Biochemist: Which surface of the target, a bacterial galectin, does this antibody Fv cover?

The target reads: MTTDINEPIKVKLIVGKGSIKIISLFWNNRVIPVESITYRWTTKKGIYPLFHFAVLSNGSVIEIHFNPVYLQWELDRIHMDG

The starting heavy and light chains read: VH: QVQLVQSGAEVKKPGSSVKVSCKASGGTISNLGISWVRQAPGQGLEWMGWIIDKYGLTNYAQKFQGRVIITADESSNTAYMELNSLKSEDTAVYYCAKGPGVYDGGEIVFEGFGLDIWGQGTMVTVSS VL: DIVLTQTPLSLPVSLGDQASISCRSSQSHEKYDYSDLFHWYLQKPGQSPKLLIYKASNRASGVPDRFSGSGSGTDFTLKISRVEAEDLGVYFCSQEHGIRGLTFGAGTKLELK

Predicted complex (target, then binder):
Amino acid sequence: MTTDINEPIKVKLIVGKGSIKIISLFWNNRVIPVESITYRWTTKKGIYPLFHFAVLSNGSVIEIHFNPVYLQWELDRIHMDG
Amino acid sequence: QVQLVQSGAEVKKPGSSVKVSCKASGGTISNLGISWVRQAPGQGLEWMGWIIDKYGLTNYAQKFQGRVIITADESSNTAYMELNSLKSEDTAVYYCAKGPGVYDGGEIVFEGFGLDIWGQGTMVTVSS
Amino acid sequence: DIVLTQTPLSLPVSLGDQASISCRSSQSHEKYDYSDLFHWYLQKPGQSPKLLIYKASNRASGVPDRFSGSGSGTDFTLKISRVEAEDLGVYFCSQEHGIRGLTFGAGTKLELK
Repeated sequence: MTTDINEPIKVKLIVGKGSIKIISLFWNNRVIPVESITYRWTTKKGIYPLFHFAVLSNGSVIEIHFNPVYLQWELDRIHMDG
Repeated sequence: QVQLVQSGAEVKKPGSSVKVSCKASGGTISNLGISWVRQAPGQGLEWMGWIIDKYGLTNYAQKFQGRVIITADESSNTAYMELNSLKSEDTAVYYCAKGPGVYDGGEIVFEGFGLDIWGQGTMVTVSS
Repeated sequence: DIVLTQTPLSLPVSLGDQASISCRSSQSHEKYDYSDLFHWYLQKPGQSPKLLIYKASNRASGVPDRFSGSGSGTDFTLKISRVEAEDLGVYFCSQEHGIRGLTFGAGTKLELK
């Protein structure tokens, strides 16, 4: 089951040595722990890139993206095991 | 260098099932994103589904949802595609193929670089 | 669902010709440019497909520089500056949809006149 969310979120992460680790998402006053990044890709909106991540959390896959111009994360959709 | 070697050709009757294997060498199957793609004679490529066994993730094309089961077995280093309720239009060459993985912080992360290594294909003929 | 439309479906050439193959994605109303998920494959007669161009314009390892890809948004083009015999076969465009899968175009057969 896929649910479109399309909402801004906060993301706790570590970046260094050419790598990124996403620790958790903060959405709807909840902390959502992230087990791993499973897939990533880039799209463009006008002249700037958007960085997309599919993350694994407690049996669900969550799609998020980062807009580096506005320094904003969004939760795009949630894929429930099913 | 990763290599994917598939099982041999099969002839099946309508209504039966087929299970095609895809054995990896030069890499661990659970760390590979394995797609299954088929090609009917004289036709184009059709994506069926994929597995990332390390994360317990599968996804199937809507056309095959309910008929296809994609699995992997780490002990034999082999992925499998099972297609049920076969029809004559399922006659095709079935390929396994992998997407590239990239290490990031000690984890395998898959990226949109396409399918870079393909198996040799398995001909499945469905005839009455 | 995304549909990829390739033109032409058959492209007869003489060796040494330039060749151009187009692919159009039905994803015209999305707010993003998906060119980074757009790839080209070549399937030579009797062989498995091989990745030729990834992310619209990047040549895969071992692909000669006579192959070039271009495009953005929904319109993509593969060009061969001088066709050689080893280039004959069927060319497929594809688009990835993140974790949700892939779509392939119908293919373009590059063949001798």

Structural biologist: Mostly a face of beta strands. Every structure and binding outcome here is predicted by a model, not measured. Numbering runs sequentially along each chain, not by an antibody scheme.

The heavy chain's third loop lies along target Ile37 to Arg40, with heavy Phe110 pairing backbone to backbone and heavy Asp104 and Glu111 forming salt bridges to Arg40. Its second loop reaches target Thr38, Leu56 and Val61, while the light chain covers Tyr39, Trp41, Thr43 and Lys44.

Biochemist: What happens with heavy glycine 101 to serine and light aspartate 36 to glycine?

Structural biologist: Computed binding goes down. Heavy Gly101 has no lasting target contact, and light Asp36 only grazes target Thr42. The variant cannot be placed reliably, so the contacts offer no explanation.

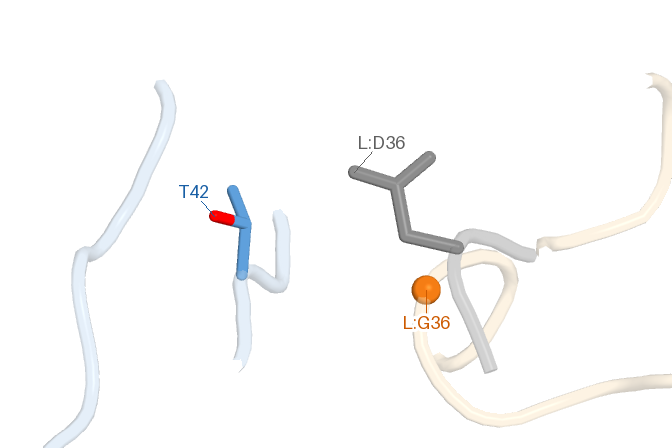
Light aspartate 36 to glycine near target Thr42, with the old side chain gray, the new one orange and target residues blue. Only one of the repeated predictions is pictured each time, with dashes for its possible hydrogen bonds; the discussion ignores those that don't recur across predictions.

Biochemist: And light aspartate 36 to glycine alone?

Structural biologist: That design is also inferior by the score, and its pose is uncertain. This swap is enough to hurt the starting design. So little contact is at stake that added flexibility in the first light loop may be the cause.

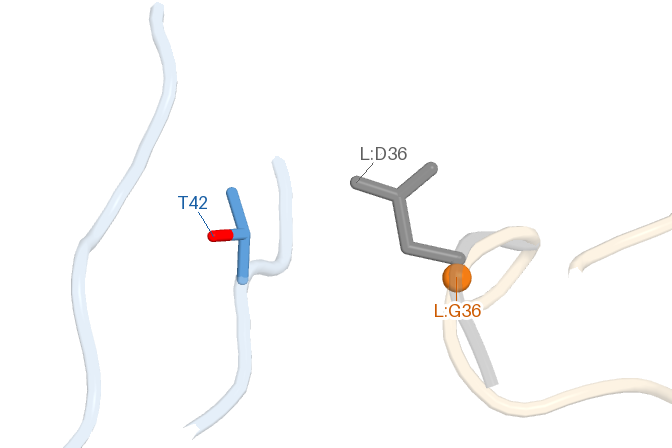
Light aspartate 36 to glycine, shown with target Thr42.

Biochemist: How about heavy valine 109 to tryptophan with light aspartate 36 to leucine?

Structural biologist: The pair lowers computed binding. Heavy Val109 nestles against target Ile37, Tyr39 and Arg40, where a bulky indole might not fit. But no dependable pose emerges, and replacing light Asp36 could contribute too.

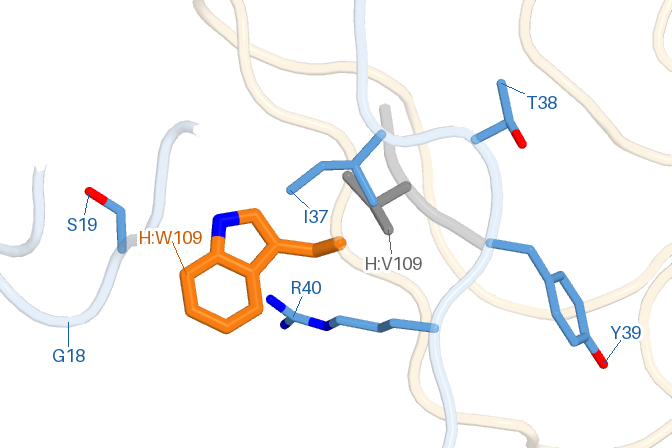
Heavy valine 109 to tryptophan, overlaid on the earlier pose near target Ile37, Tyr39 and Arg40.

Biochemist: What about heavy isoleucine 108 to methionine and light glutamate 96 to alanine?

Structural biologist: By the score, it is inferior. Heavy Ile108 just brushes target Ile37, whereas light Glu96 hydrogen bonds to target Tyr39, which alanine's side chain cannot do. That loss is a plausible cause, though the swaps come together and the new pose is unresolved.

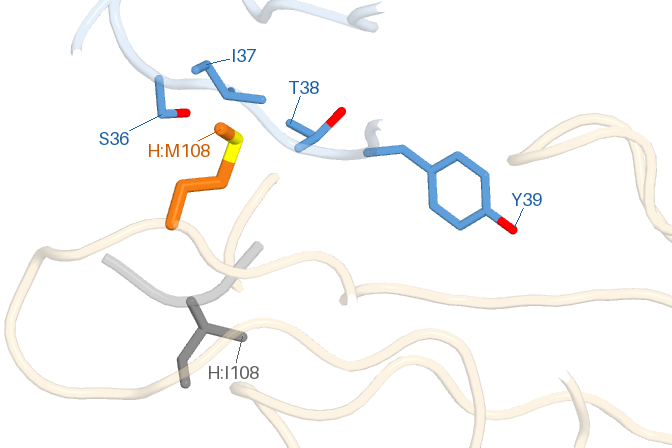
Heavy isoleucine 108 to methionine, overlaid on the earlier pose beside target Ser36 to Tyr39.

Biochemist: Suppose we take heavy glutamate 111 to proline and light glycine 98 to serine?

Structural biologist: Down goes computed binding, and the starting design remains the incumbent. Proline gives up heavy Glu111's salt bridge to target Arg40 and constrains the backbone. Serine adds a side chain where light Gly98 skims target Tyr39 and Trp41. Without a trustworthy pose, either could be responsible.

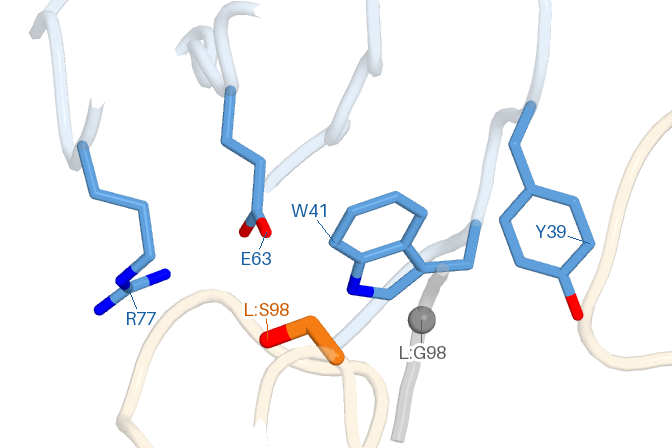
Light glycine 98 to serine, overlaid on the earlier pose near target Tyr39 and Trp41.

Biochemist: And heavy glycine 99 to isoleucine with light aspartate 36 to glycine?

Structural biologist: Computed binding goes up, and both swaps enter the new incumbent. Heavy Gly99 makes no steady contact, but isoleucine rests against target Tyr39, a good match of hydrocarbon and aromatic ring. Light Gly36 has no regular partner, and since that swap hurts alone, the isoleucine probably drives the gain.

Elsewhere, hydrogen bonds form from heavy Asp104 to target Ser19, light Lys31 to target Asn6, and light Tyr32 to target His65. Light Ile99 lets go of target Val61, and light Arg100 of target His79.

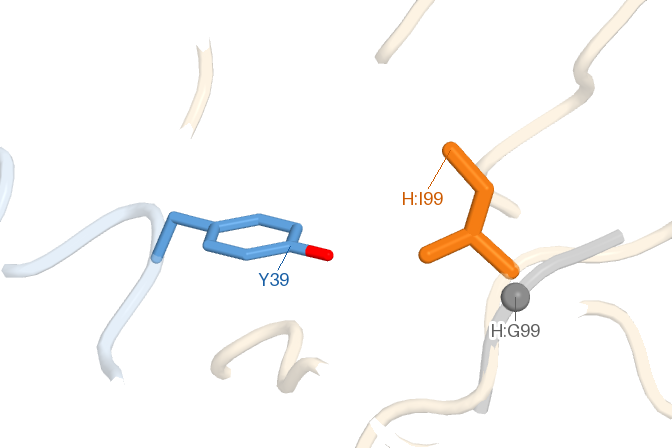
Heavy glycine 99 to isoleucine beside target Tyr39.

Biochemist: What comes of heavy leucine 57 to glutamine and light glutamate 30 to leucine?

Structural biologist: This design is superior by the score, so both carry forward. Glutamine keeps leucine's contacts with target Thr38 and Val61, and its amide adds a hydrogen bond to Thr38. Heavy Ile52 also settles against target Tyr39. Light position 30 stays off the target either way, making glutamine the likelier contributor, though it is not isolated.

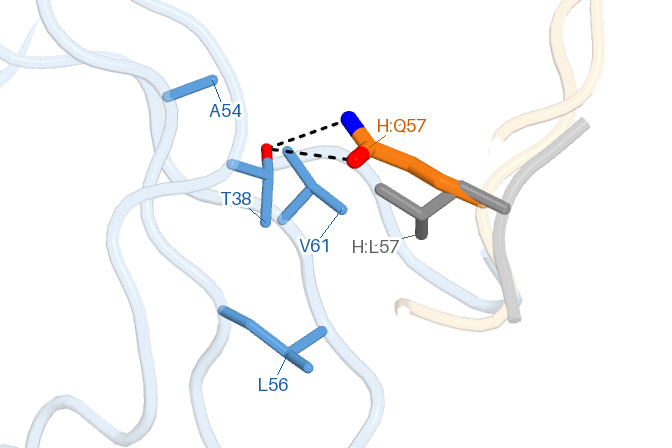
Heavy leucine 57 to glutamine among target Thr38, Ala54, Leu56 and Val61.

Biochemist: How does light aspartate 33 to glutamate fare?

Structural biologist: It reduces computed binding. The backbone hydrogen bond with target Lys44 survives, but the packing against that lysine disappears, as does heavy Ile52's contact with target Tyr39. The charge is the same, so the shorter side chain apparently fits better.

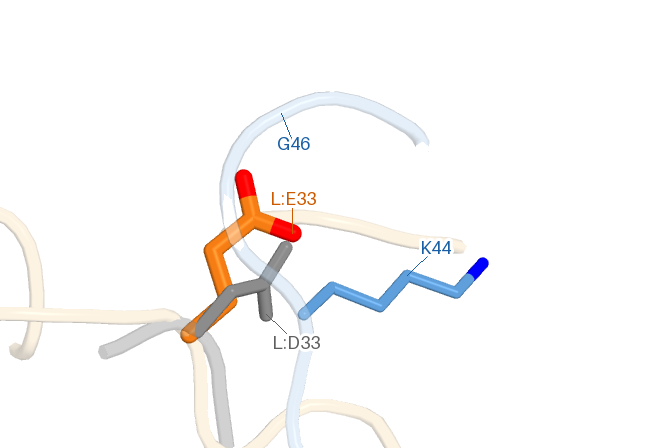
Light aspartate 33 to glutamate near target Lys44 and Gly46.

Biochemist: And heavy isoleucine 52 to leucine?

Structural biologist: Computed binding rises, and this becomes the incumbent. Isoleucine leans on target Tyr39, while leucine only brushes Thr38 and Tyr39, so the contacts do not explain the gain. Moving the branch away from the backbone may suit the second heavy loop.

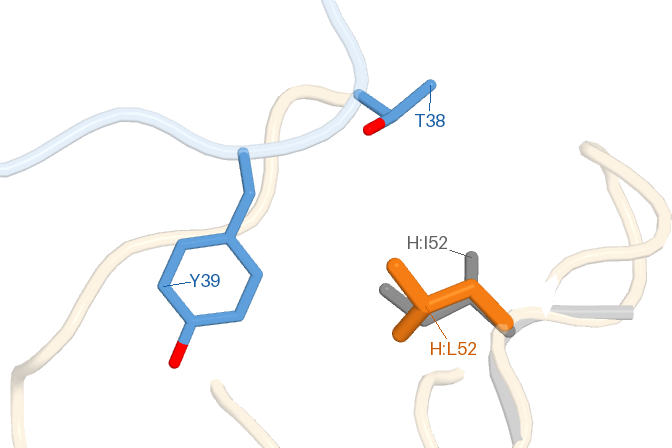
Heavy isoleucine 52 to leucine near target Thr38 and Tyr39.

Biochemist: What of heavy tyrosine 55 to asparagine with light glycine 98 to methionine?

Structural biologist: It is far inferior by the score. Heavy Tyr55 spreads across target Ser36, Thr38 and Leu56, an area that small, polar asparagine is unlikely to cover. Methionine adds bulk where light Gly98 grazes target Trp41. The model finds no convincing pose, and the two effects cannot be separated.

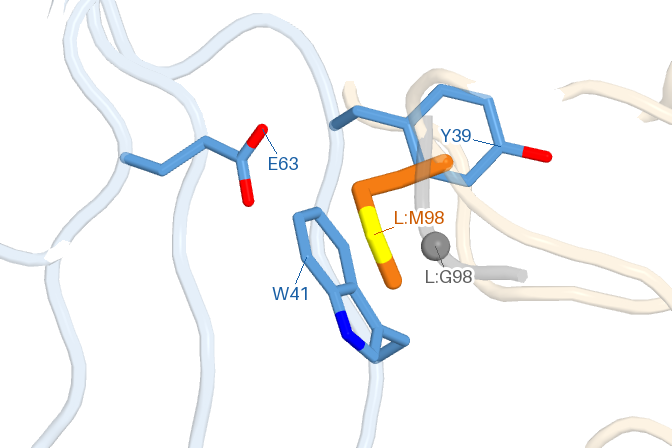
Light glycine 98 to methionine, overlaid on the earlier pose near target Tyr39, Trp41 and Glu63.

Biochemist: Take two heavy swaps, glutamate 107 to lysine and glutamate 111 to phenylalanine. What follows?

Structural biologist: Computed binding falls. Lysine retains the hydrogen bond to target Ser36 and adds one to the backbone of target Glu35. Phenylalanine still lies against target Arg40 and gains a backbone hydrogen bond to Tyr39, but the salt bridge is gone. Removing two negative charges near that arginine may outweigh the new bonds.

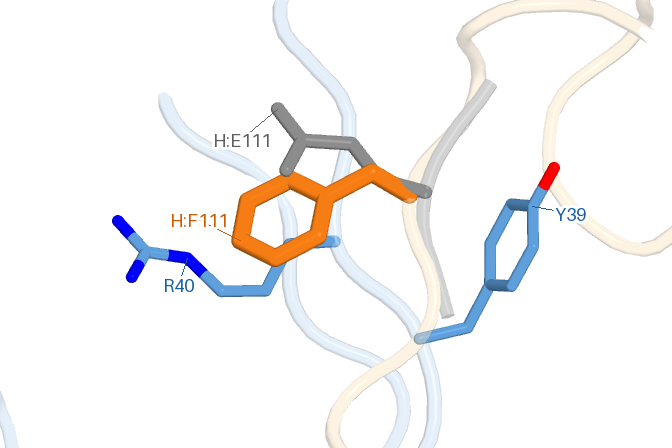
Heavy glutamate 111 to phenylalanine beside target Tyr39 and Arg40.

Biochemist: And in the light chain, glycine 98 to proline with isoleucine 99 to histidine?

Structural biologist: The result is inferior by the score. Proline makes fuller contact with target Trp41 than glycine does. However, light Ile99 fits among target Tyr39, Trp41, Ala54 and Glu63, and histidine keeps only Glu63. This largely nonpolar patch seems to prefer isoleucine, although proline may also distort the loop.

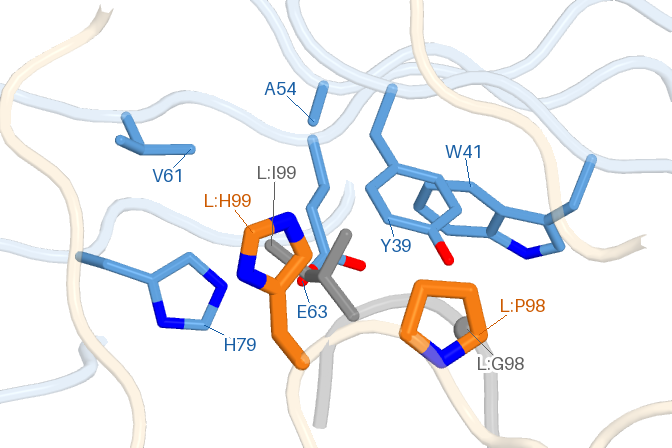
Light glycine 98 to proline and isoleucine 99 to histidine, near target Tyr39, Trp41, Ala54 and Glu63.

Biochemist: What does heavy aspartate 53 to serine do?

Structural biologist: Computed binding is about level, so the incumbent keeps aspartate. Neither residue holds a target contact. Heavy Trp50 and Leu52 close in on target Tyr39, and Leu52 on Thr38 too, while heavy Ile99 leaves Tyr39. Those shifts may cancel.

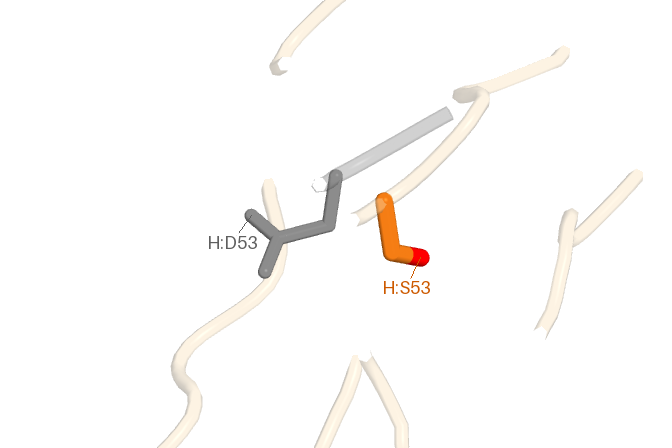
Heavy aspartate 53 to serine, with no target residue close enough to draw.

Biochemist: How about heavy glutamine 57 to threonine and heavy isoleucine 99 to leucine?

Structural biologist: Computed binding goes down sharply. The shorter threonine loses the hydrogen bond to target Thr38 and merely skims Leu56 and Val61. Leucine hardly reaches target Tyr39, which heavy Val109 also releases. New contacts from heavy Trp50 and Gly112 to Tyr39, and from light Ile99 to target His79, apparently do not compensate. Either swap could account for the drop.

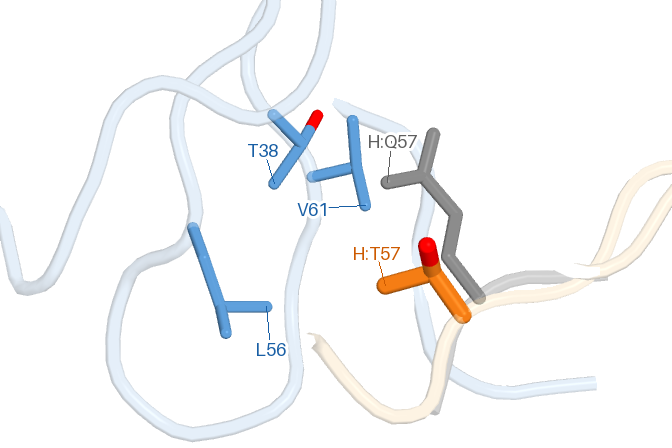
Heavy glutamine 57 to threonine near target Thr38, Leu56 and Val61.

Biochemist: And heavy glycine 112 to tyrosine with light tyrosine 32 to glycine?

Structural biologist: By the score it is far inferior, with no reliable pose. Light Tyr32 lies against target Thr43, Leu50, His52 and His65 and hydrogen bonds to His65 and Asp76, all work that glycine has no side chain for. A ring at heavy 112 might also crowd target Tyr39 and Arg40, which the glycine lightly touches.

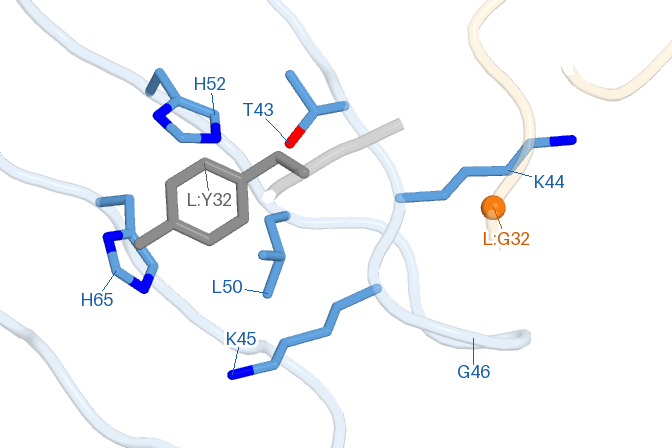
Light tyrosine 32 to glycine, overlaid on the earlier pose near target Thr43, Leu50, His52 and His65.

Biochemist: Which design comes out best overall?

Structural biologist: The one carrying heavy Leu52, Gln57 and Ile99 with light Leu30 and Gly36. Its computed binding is far above that of the start, though the predicted interface is only moderately confident.

Its chains read: VH: QVQLVQSGAEVKKPGSSVKVSCKASGGTISNLGISWVRQAPGQGLEWMGWILDKYGQTNYAQKFQGRVIITADESSNTAYMELNSLKSEDTAVYYCAKIPGVYDGGEIVFEGFGLDIWGQGTMVTVSS VL: DIVLTQTPLSLPVSLGDQASISCRSSQSHLKYDYSGLFHWYLQKPGQSPKLLIYKASNRASGVPDRFSGSGSGTDFTLKISRVEAEDLGVYFCSQEHGIRGLTFGAGTKLELK

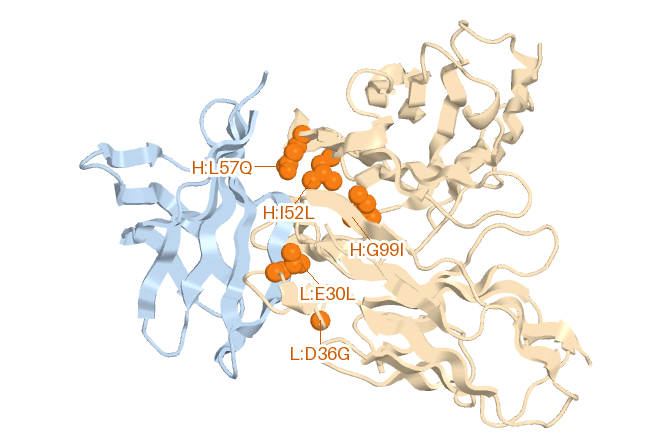
The whole final complex, with the target pale blue, the binder pale orange and side chains that differ from the start as orange spheres.

Biochemist: So what does this target want from a binder?

Structural biologist: The predictions favor backbone pairing with target Thr38 and Arg40 through heavy Phe110, and with target Lys44 through light Asp33. Around target Tyr39 they favor branched hydrophobic side chains at heavy 99, heavy 109 and light 99, plus a hydrogen bond from light Glu96. Target Arg40 is met by acids at heavy 104 and 111, and Thr38 by a long polar side chain at heavy 57. Tyrosines at heavy 55 and light 32 cover the flanks, and leucine beats isoleucine at heavy 52.

They disfavor lengthening light Asp33. With less certainty, because those swaps come in pairs, they also disfavor shrinking either tyrosine, removing the acids at heavy 111 or light 96, and adding bulk at heavy 109, heavy 112 or light 98.